A nanobody against a helix-turn-helix protein from Paraliobacillus ryukyuensis

The surface this nanobody covers on the Paraliobacillus ryukyuensis helix-turn-helix protein centres on a short strand leading into a helix, with a hydrophobic patch beside it and the N-terminal loop nearby. All structures and binding changes described here come from a computational model, and none has been measured.

Target sequence, possibly one domain of the protein: MKLDLANIPHLLKHTRKRKKLTQEHMAEIMHLPQSTISKIENGLMELGSKSFFKWMRKTDSQDILVALSLNIDPTVATDLISNLANSGLLGIILGGLL

Starting nanobody: QVQLVESGGGLVQPGGSLRLSCAASGFTTPIDSMGWYRQAPGKQRELVARFSNDGSRDYADSVKGRFTISGDNAKNTVYLQMNSLKPEDTAVYYCNAKTPDPEFDDIYTNYWGQGTQVTVSS

Computed backbone of the complex, before any changes:
């Protein structure tokens, strides 16, 4: 999945649902009203960069962040992360990618 | 009352040109950026070009070298010059404005126009 402004609302909804969070729970996590979470997932409002990374961190979406950064499928990114963790290089590589 | 008014769409032959305009009014906070999106039937809306208040311009790969976004966020007007038009550019073109939310930090509100049809006939 490519990172695209038109696709970001769908990505955010996917990450929330994958973590099995309701919009109400996500609102509590983000310190925003539930109506604002709904508007973000519908594209009427948008997270700034700081809030976007908070959302991805709180939904354990590092696989998606790596996939978007490398322009690869998230399932491939998950396999890559597992292989790098086994080799002990993951922290060095992620640090260099930042 | 916030309004985005698009103009300049129409029917054009392949290889032709069109200039889209979008005038924004009624905003109570500074506009962060303005841009153009397009949506062809059965496809998702996609970014075409964006002009930010820091002067940066972003283009979709499919329009680079053919389309030029211009404008002044202080004037709340943005233009899209579309040259060398192709049948695949046929879509409804939507003006977008993004502004910081007055209540919540690091949150932005998107505003959309009604859209203007661009048809490149073959």
């Amino acid at each position: 999945m490519k990172l695209d402004l038109a696709n970001i609302p769908h990505l955010l909804k996917h990450t929330r649902k994958r973590k099995k969070l309701t919009q109400e729970h996500m609102a509590e996590i983000m310190h925003l009203p539930q109506s604002t979470i709904s508007k973000i997932e519908n594209g009427l409002m948008e997270l700034g960069s700081k809030s976007f990374f908070k959302w991805m961190r709180k939904t354990d979406s590092q696989d998606i962040l790596v996939a978007l950064s490398l322009n690869i499928d998230p399932t491939v990114a998950t396999d890559l992360i597992s292989n790098l963790a086994n080799s002990g290089l993951l922290g060095i590589i992620l640090g260099g990618l930042l | 009352q916030v309004q985005l008014v698009e103009s300049g769409g129409g029917l054009v032959q392949p290889g032709g040109s069109l200039r889209l305009s979008c005038a924004a009014s009624g905003f109570t906070t500074p506009i962060d950026s303005m841009g153009w999106y397009r949506q062809a039937p059965g496809k998702q809306r996609e970014l075409v070009a964006r002009f930010s208040n820091d002067g940066s311009r972003d283009y979709a790969d499919s329009v680079k070298g053919r389309f030029t976004i211009s404008g002044d966020n202080a004037k709340n007007t943005v233009y899209l010059q579309m040259n060398s038009l192709k049948p695949e550019d046929t879509a409804v073109y939507y003006c977008n404005a993004k502004t910081p939310d007055p209540e919540f930090d690091d949150i932005y509100t998107n505003y959309w126009g009604q859209g203007t049809q661009v048809t490149v006939s073959s």

Residues are numbered sequentially along each chain, without an antibody numbering scheme. The binder's CDR3 runs along the target strand M45–L47, pairing backbone to backbone with target L44, E46 and G48. Each variant is built on the current lead, initially the starting nanobody, and compared with it. Replacements always refer to the binder.

1. F104V/D106S/T109V changes three CDR3 residues. F104 rests against target L32 and P33, and T109 grazes target L44 and M45. D106 lies against target G48 and K50, pairs with the G48 backbone, and hydrogen-bonds to the K50 and S51 backbone and the S51 side chain. Predicted affinity falls steeply. The model finds no reliable binding arrangement, and the effects of the three replacements cannot be separated.

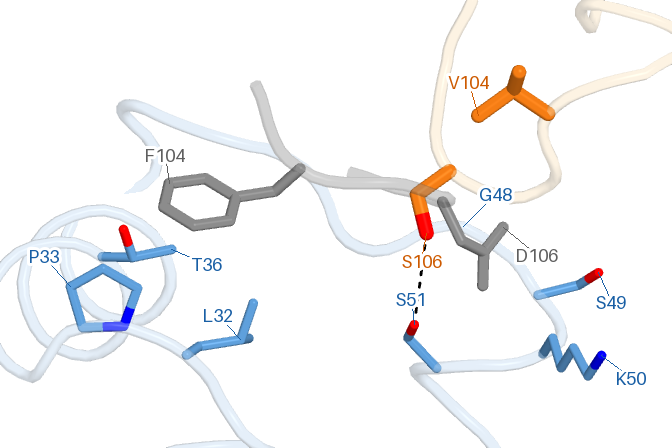
D106S and F104V near target L32, P33 and G48–S51, with old side chains in gray, new ones in orange and target residues in blue. Dashes in these pictures mark polar contacts in a single prediction; a bond that most other predictions lack is treated as absent in the text.

2. In D101N/D106T/T109I, also within CDR3, D101 gives up its place against target M45, while the bonded D106 and the peripheral T109 are again replaced. The modelled interaction gets much weaker. No dependable complex emerges. The loss of D106, shared with the first variant, is a plausible cause but is not isolated here.

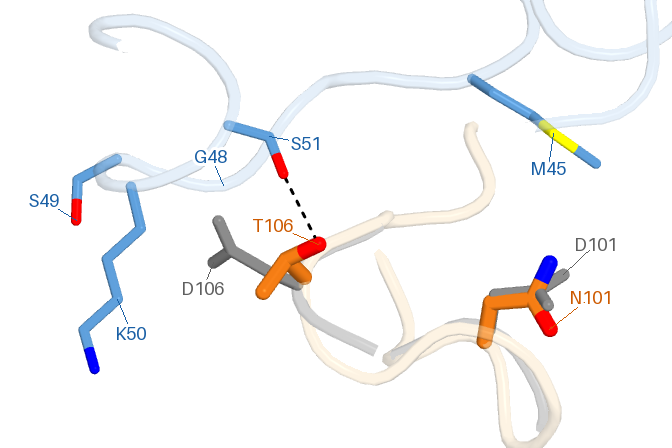
D106T and D101N beside target M45 and G48–S51.

3. D106Y alone replaces the aspartate that meets target G48, K50 and S51. By the model, this variant is far less likely to bind. It has no settled position on the target. Target S49–S51 begins a helix, where exposed backbone NH groups suit a compact, negatively charged acceptor, and a bulky tyrosine probably cannot fill that role.

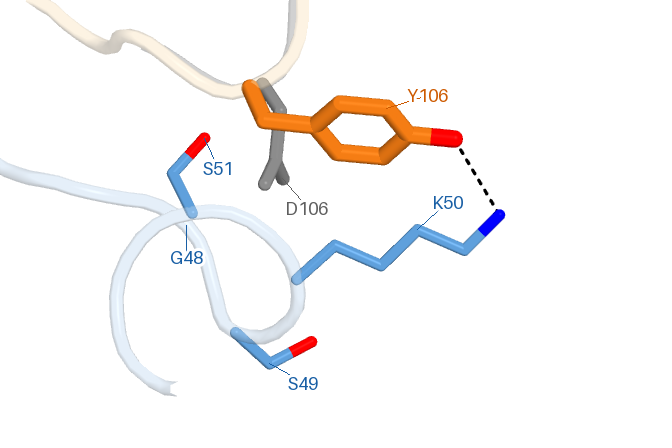
D106Y at target G48–S51.

4. I107F enlarges the CDR3 side chain lodged among target L32, M45 and L47. Predicted affinity falls. The ring keeps those neighbours and also reaches target I40 and S51, while binder framework Q44 meets target H10. The added contacts do not explain the decline, although a rigid ring may fit this patch less comfortably than a branched aliphatic group.

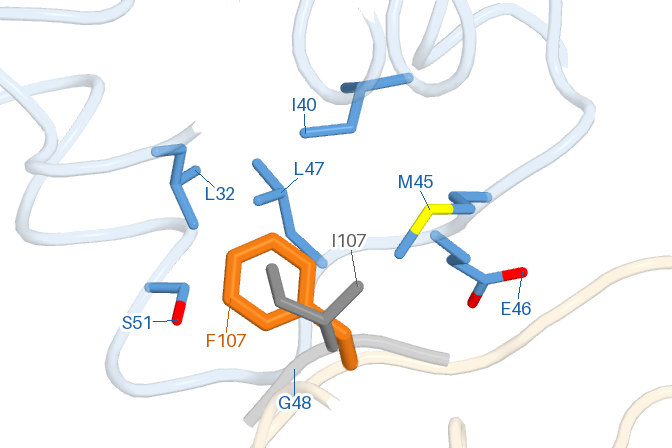
I107F among target L32, I40, M45, L47 and S51.

5. R50M/D101W/D106L puts hydrophobic residues in place of CDR2 R50, which brushes target L5, D101, which touches target M45, and D106 at the start of the target helix. The result is a much weaker modelled interaction. The binder cannot be placed with confidence, so none of the new side chains can be judged individually.

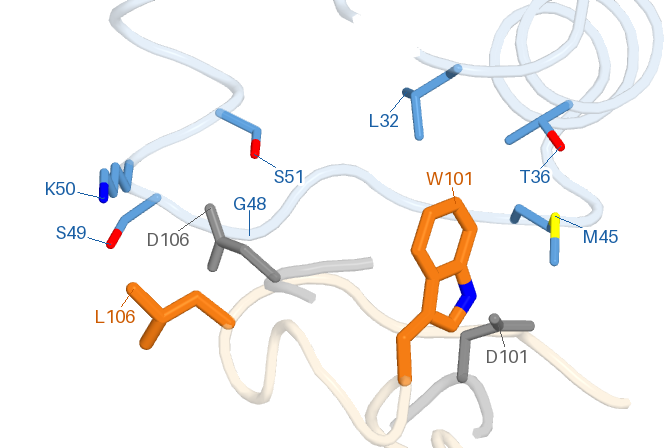
D106L and D101W near target M45 and G48–S51, with the variant laid onto the earlier design's pose.

6. D106L by itself exchanges the aspartate bonded to target K50 and S51 for a nonpolar residue of similar shape. Predicted affinity drops sharply. Again no reliable complex forms, so this replacement could account for the preceding result on its own. Leucine presumably covers the helix's NH groups without satisfying them.

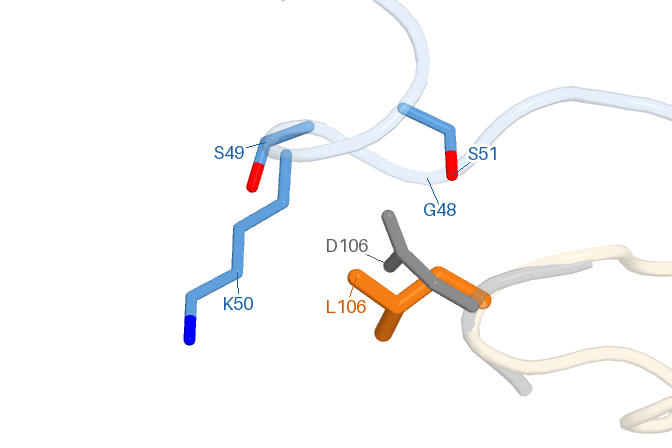
D106L at target G48–S51.

7. R57T/K98R/D101S alters CDR2 R57, which has no lasting contact with the target, CDR3 K98, which forms a salt bridge with target E46, and D101, next to target M45. The modelled interaction gets stronger, and the variant becomes the current lead. R98 keeps the salt bridge, S101 only skims M45, and T57 stays clear of the target. Binder framework Y37 gains contact with target A6. Arginine's broad guanidinium group may engage the glutamate better, but the credit belongs to the set.

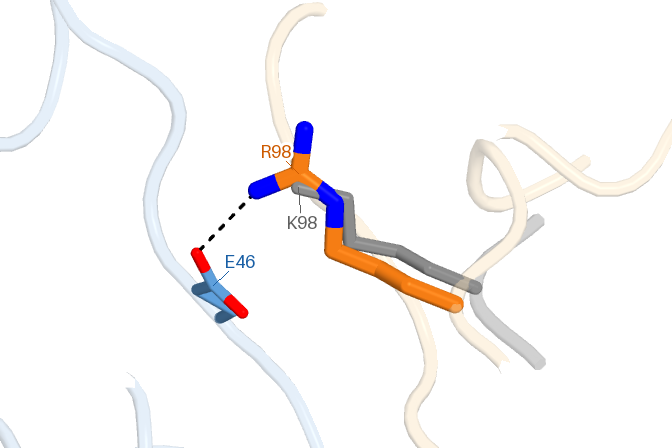
K98R opposite target E46.

8. F104Y/I107R/N110Y changes both CDR3 residues on the hydrophobic patch around target L32. It also replaces N110, which touches target L5 and L44, pairs with the L44 backbone, and hydrogen-bonds to target E46 and the G43 backbone. The variant is much less likely to bind, by the model. Its position on the target is unresolved. Putting arginine's charge among nonpolar residues is probably costly, though either tyrosine could contribute.

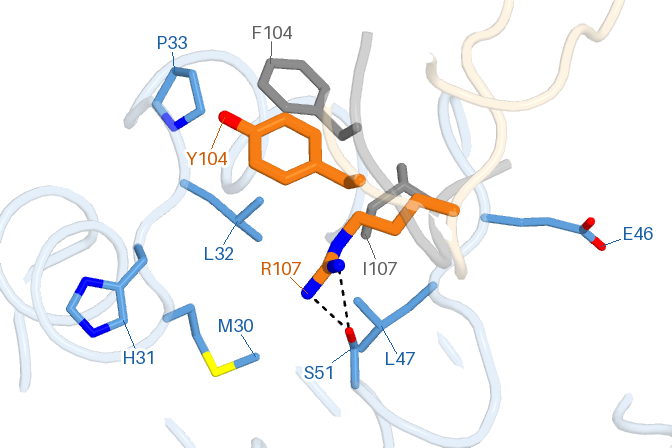
I107R and F104Y near target L32, P33, L47 and S51.

9. D106G removes the side chain that engages target K50 and S51. Predicted affinity falls, though less severely than with tyrosine or leucine. The complex holds, with the backbone bond to target G48 as this residue's only remaining contact. Glycine probably lets the loop settle without obstruction, but it cannot supply the carboxylate's hydrogen bonds.

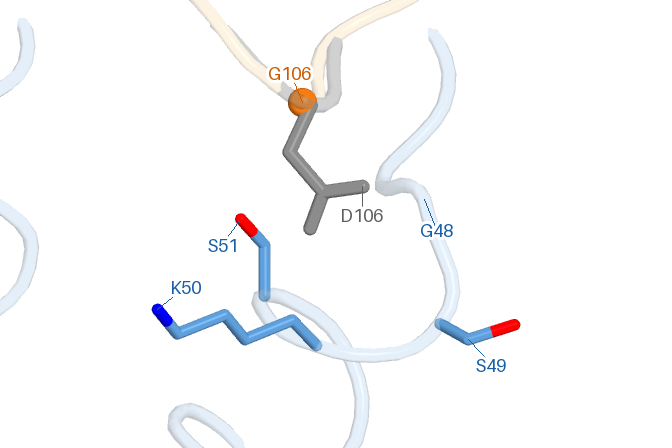
D106G at target G48–S51.

10. N110L replaces the CDR3 amide that hydrogen-bonds to target G43 and E46. Predicted affinity rises, and the replacement is carried forward. L110 keeps the backbone pairing with target L44 and lies along target L44, M45 and E46. Elsewhere, binder L47 forms a backbone bond with target A6, binder R50 a salt bridge with target E46, and binder Q44 a contact with target H10. Binder Y37 leaves target A6, and binder I107 leaves target M45. Nonpolar contact and this slight reseating appear to outweigh the lost hydrogen bonds.

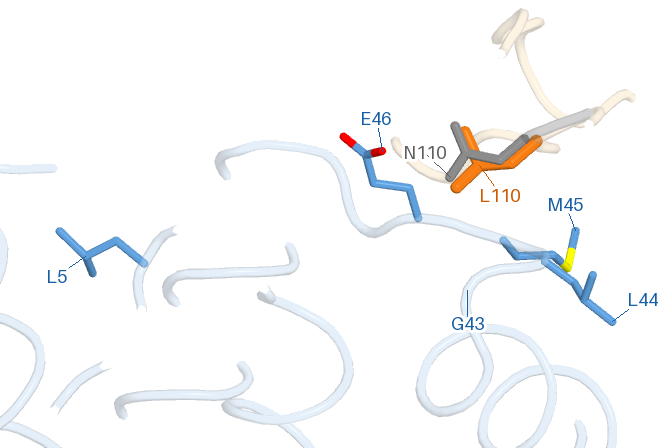
N110L beside target L5 and G43–E46.

11. Y108R replaces the CDR3 tyrosine that pairs with the backbone of target E46 and lies over target G48. The modelled interaction weakens. R108 keeps the pairing but not the G48 contact, and the links from binder Q44, L47 and R50 just described disappear. Binder F104 reaches target T36, and I107 returns to target M45. A flat ring probably suits the exposed surface at a glycine and helps orient the binder.

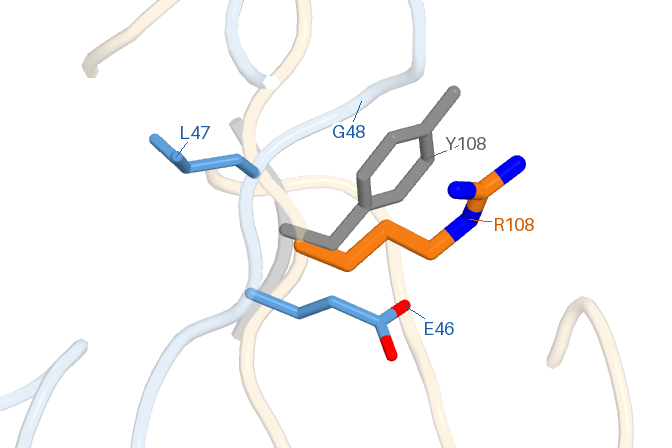
Y108R beside target E46–G48.

12. R98N/F104K/T109F removes the CDR3 salt bridge to target E46, the ring against target L32 and P33, and the threonine grazing target L44 and M45. Binding becomes far less likely, by the model. N98 offers E46 only a hydrogen bond. K104 touches L32 and bonds to the target M30 backbone, but lies near the like charge of target K54. F109 does contact M45, yet the bonds from binder R50 to target E46, binder L47 to target A6, and D106 to the target S51 backbone are lost. Poorer charge matching is a likely part of the decline.

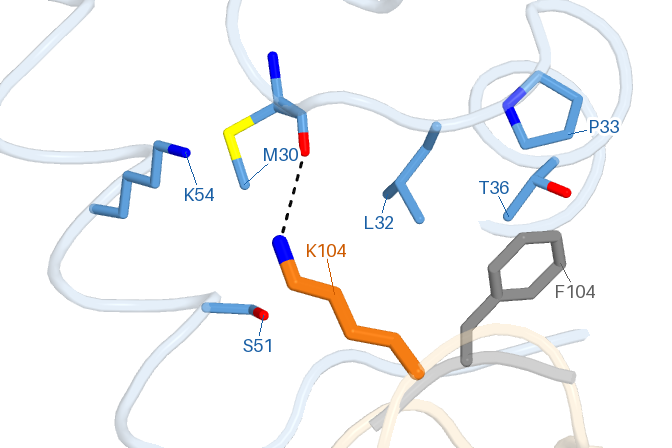
F104K near target M30, L32, P33 and K54.

13. S33A/D58L/T109V changes CDR1 S33 and CDR2 D58, neither in sustained contact with the target, and T109, at the edge of target L44 and M45. Predicted affinity rises, making this the current lead. A33 and L58 remain off the target and V109 still only grazes it, so the contacts do not explain the gain.

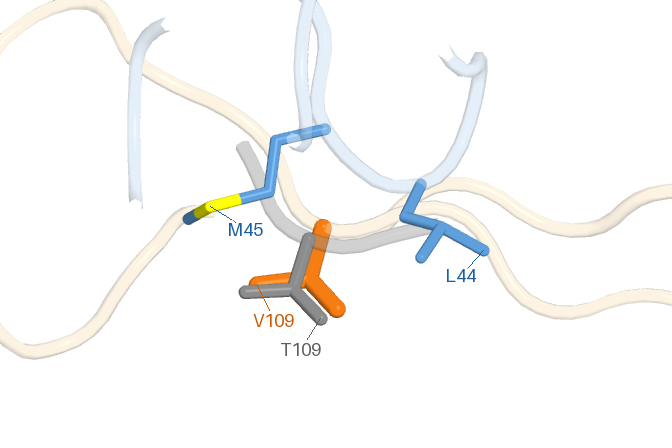
T109V beside target L44 and M45.

14. R50H/R98F/L110I replaces both arginines bridging to target E46, together with the leucine along target G43–E46. The modelled interaction becomes far weaker. I110 keeps most of leucine's contacts, but H50 and F98 now touch target I92. Binder L47 leaves target A6, and it and binder L58 meet the target's C-terminal region. Leaving E46 without either positive partner probably costs more than these nonpolar contacts return.

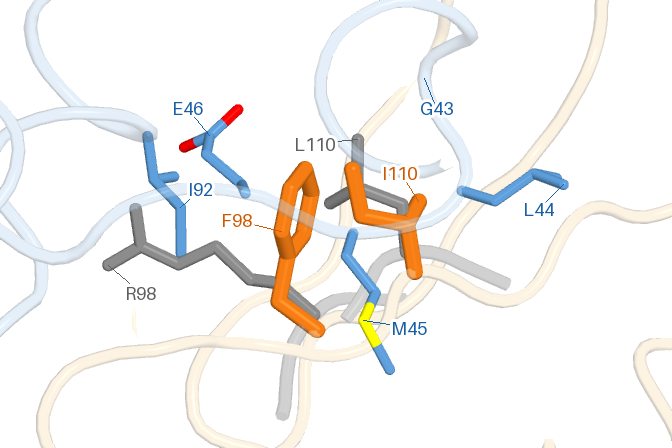
L110I and R98F near target G43–E46 and I92, with the old binder laid onto the new pose.

15. L58D/V109T/L110N restores three starting residues, replacing L58 away from the target, V109 at its fringe and L110 along target G43–E46. Predicted affinity is essentially unchanged, and the current lead stays. N110 regains its hydrogen bonds to target G43 and E46, and binder R98 lies closer against E46. Leucine's advantage at 110 therefore seems to depend on the surrounding sequence.

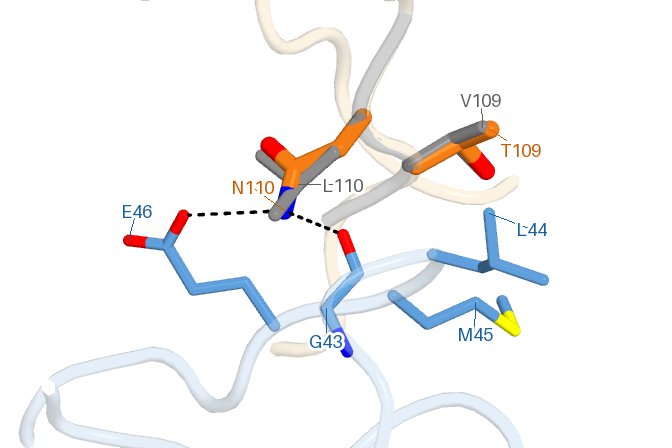
L110N and V109T beside target G43–E46.

16. N53S/L58K/L110N changes two CDR2 residues that make no persistent target contact and again replaces the leucine along target G43–E46. By the model, the variant is less likely to bind. N110 makes the same contacts as in the preceding variant, while S53 and K58 stay off the target, leaving the decline without a clear structural explanation.

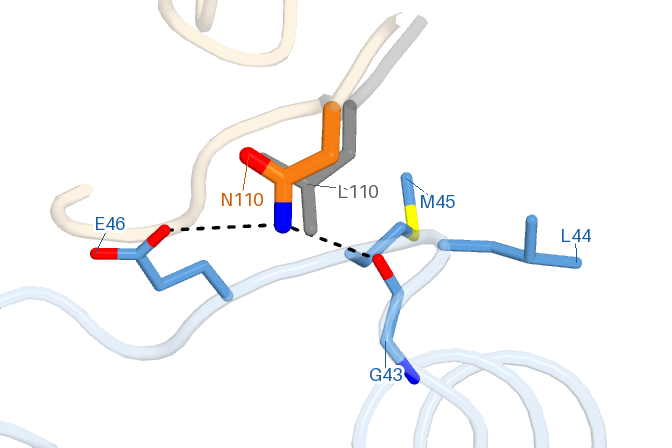
L110N beside target G43–E46.

The best design is variant 13, which carries S33A/R57T/D58L/K98R/D101S/T109V/N110L. Its predicted affinity is far above that of the starting nanobody, and its interface is modelled with confidence.

Final nanobody: QVQLVESGGGLVQPGGSLRLSCAASGFTTPIDAMGWYRQAPGKQRELVARFSNDGSTLYADSVKGRFTISGDNAKNTVYLQMNSLKPEDTAVYYCNARTPSPEFDDIYVLYWGQGTQVTVSS

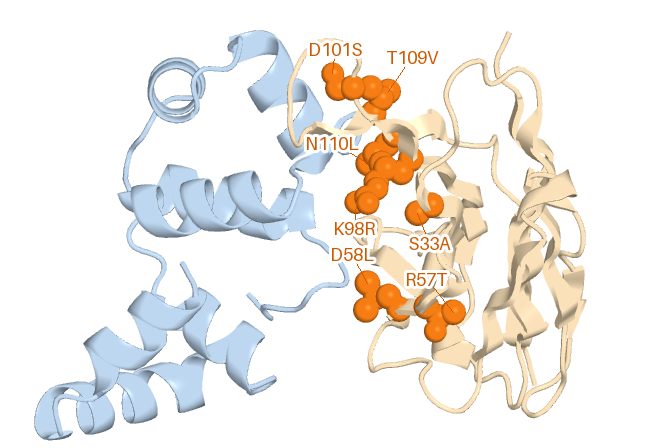
The whole final complex, with the target in pale blue, the binder in pale orange and side chains that differ from the start as orange spheres.

The predictions favor a CDR3 whose backbone pairs with target G48, E46 and L44 through binder positions 106, 108 and 110. The clearest side-chain preference is aspartate at 106, facing the start of the target helix. Beside it, the model favors isoleucine at 107 against target L32 and L47, tyrosine at 108 over target G48, and leucine at 110, where asparagine can also serve. Evidence from combined replacements supports keeping F104 against target L32 and P33, and positive residues at binder 50 and 98 around target E46. The binder's framework completes the site, with Q44 bonding to target N7, E46 and L47 meeting target A6, and W112 bonding to target G43. The predictions argue against replacing D106, putting a bulky ring at 107, introducing positive charge at 104, 107 or 108, and stripping target E46 of its salt bridges.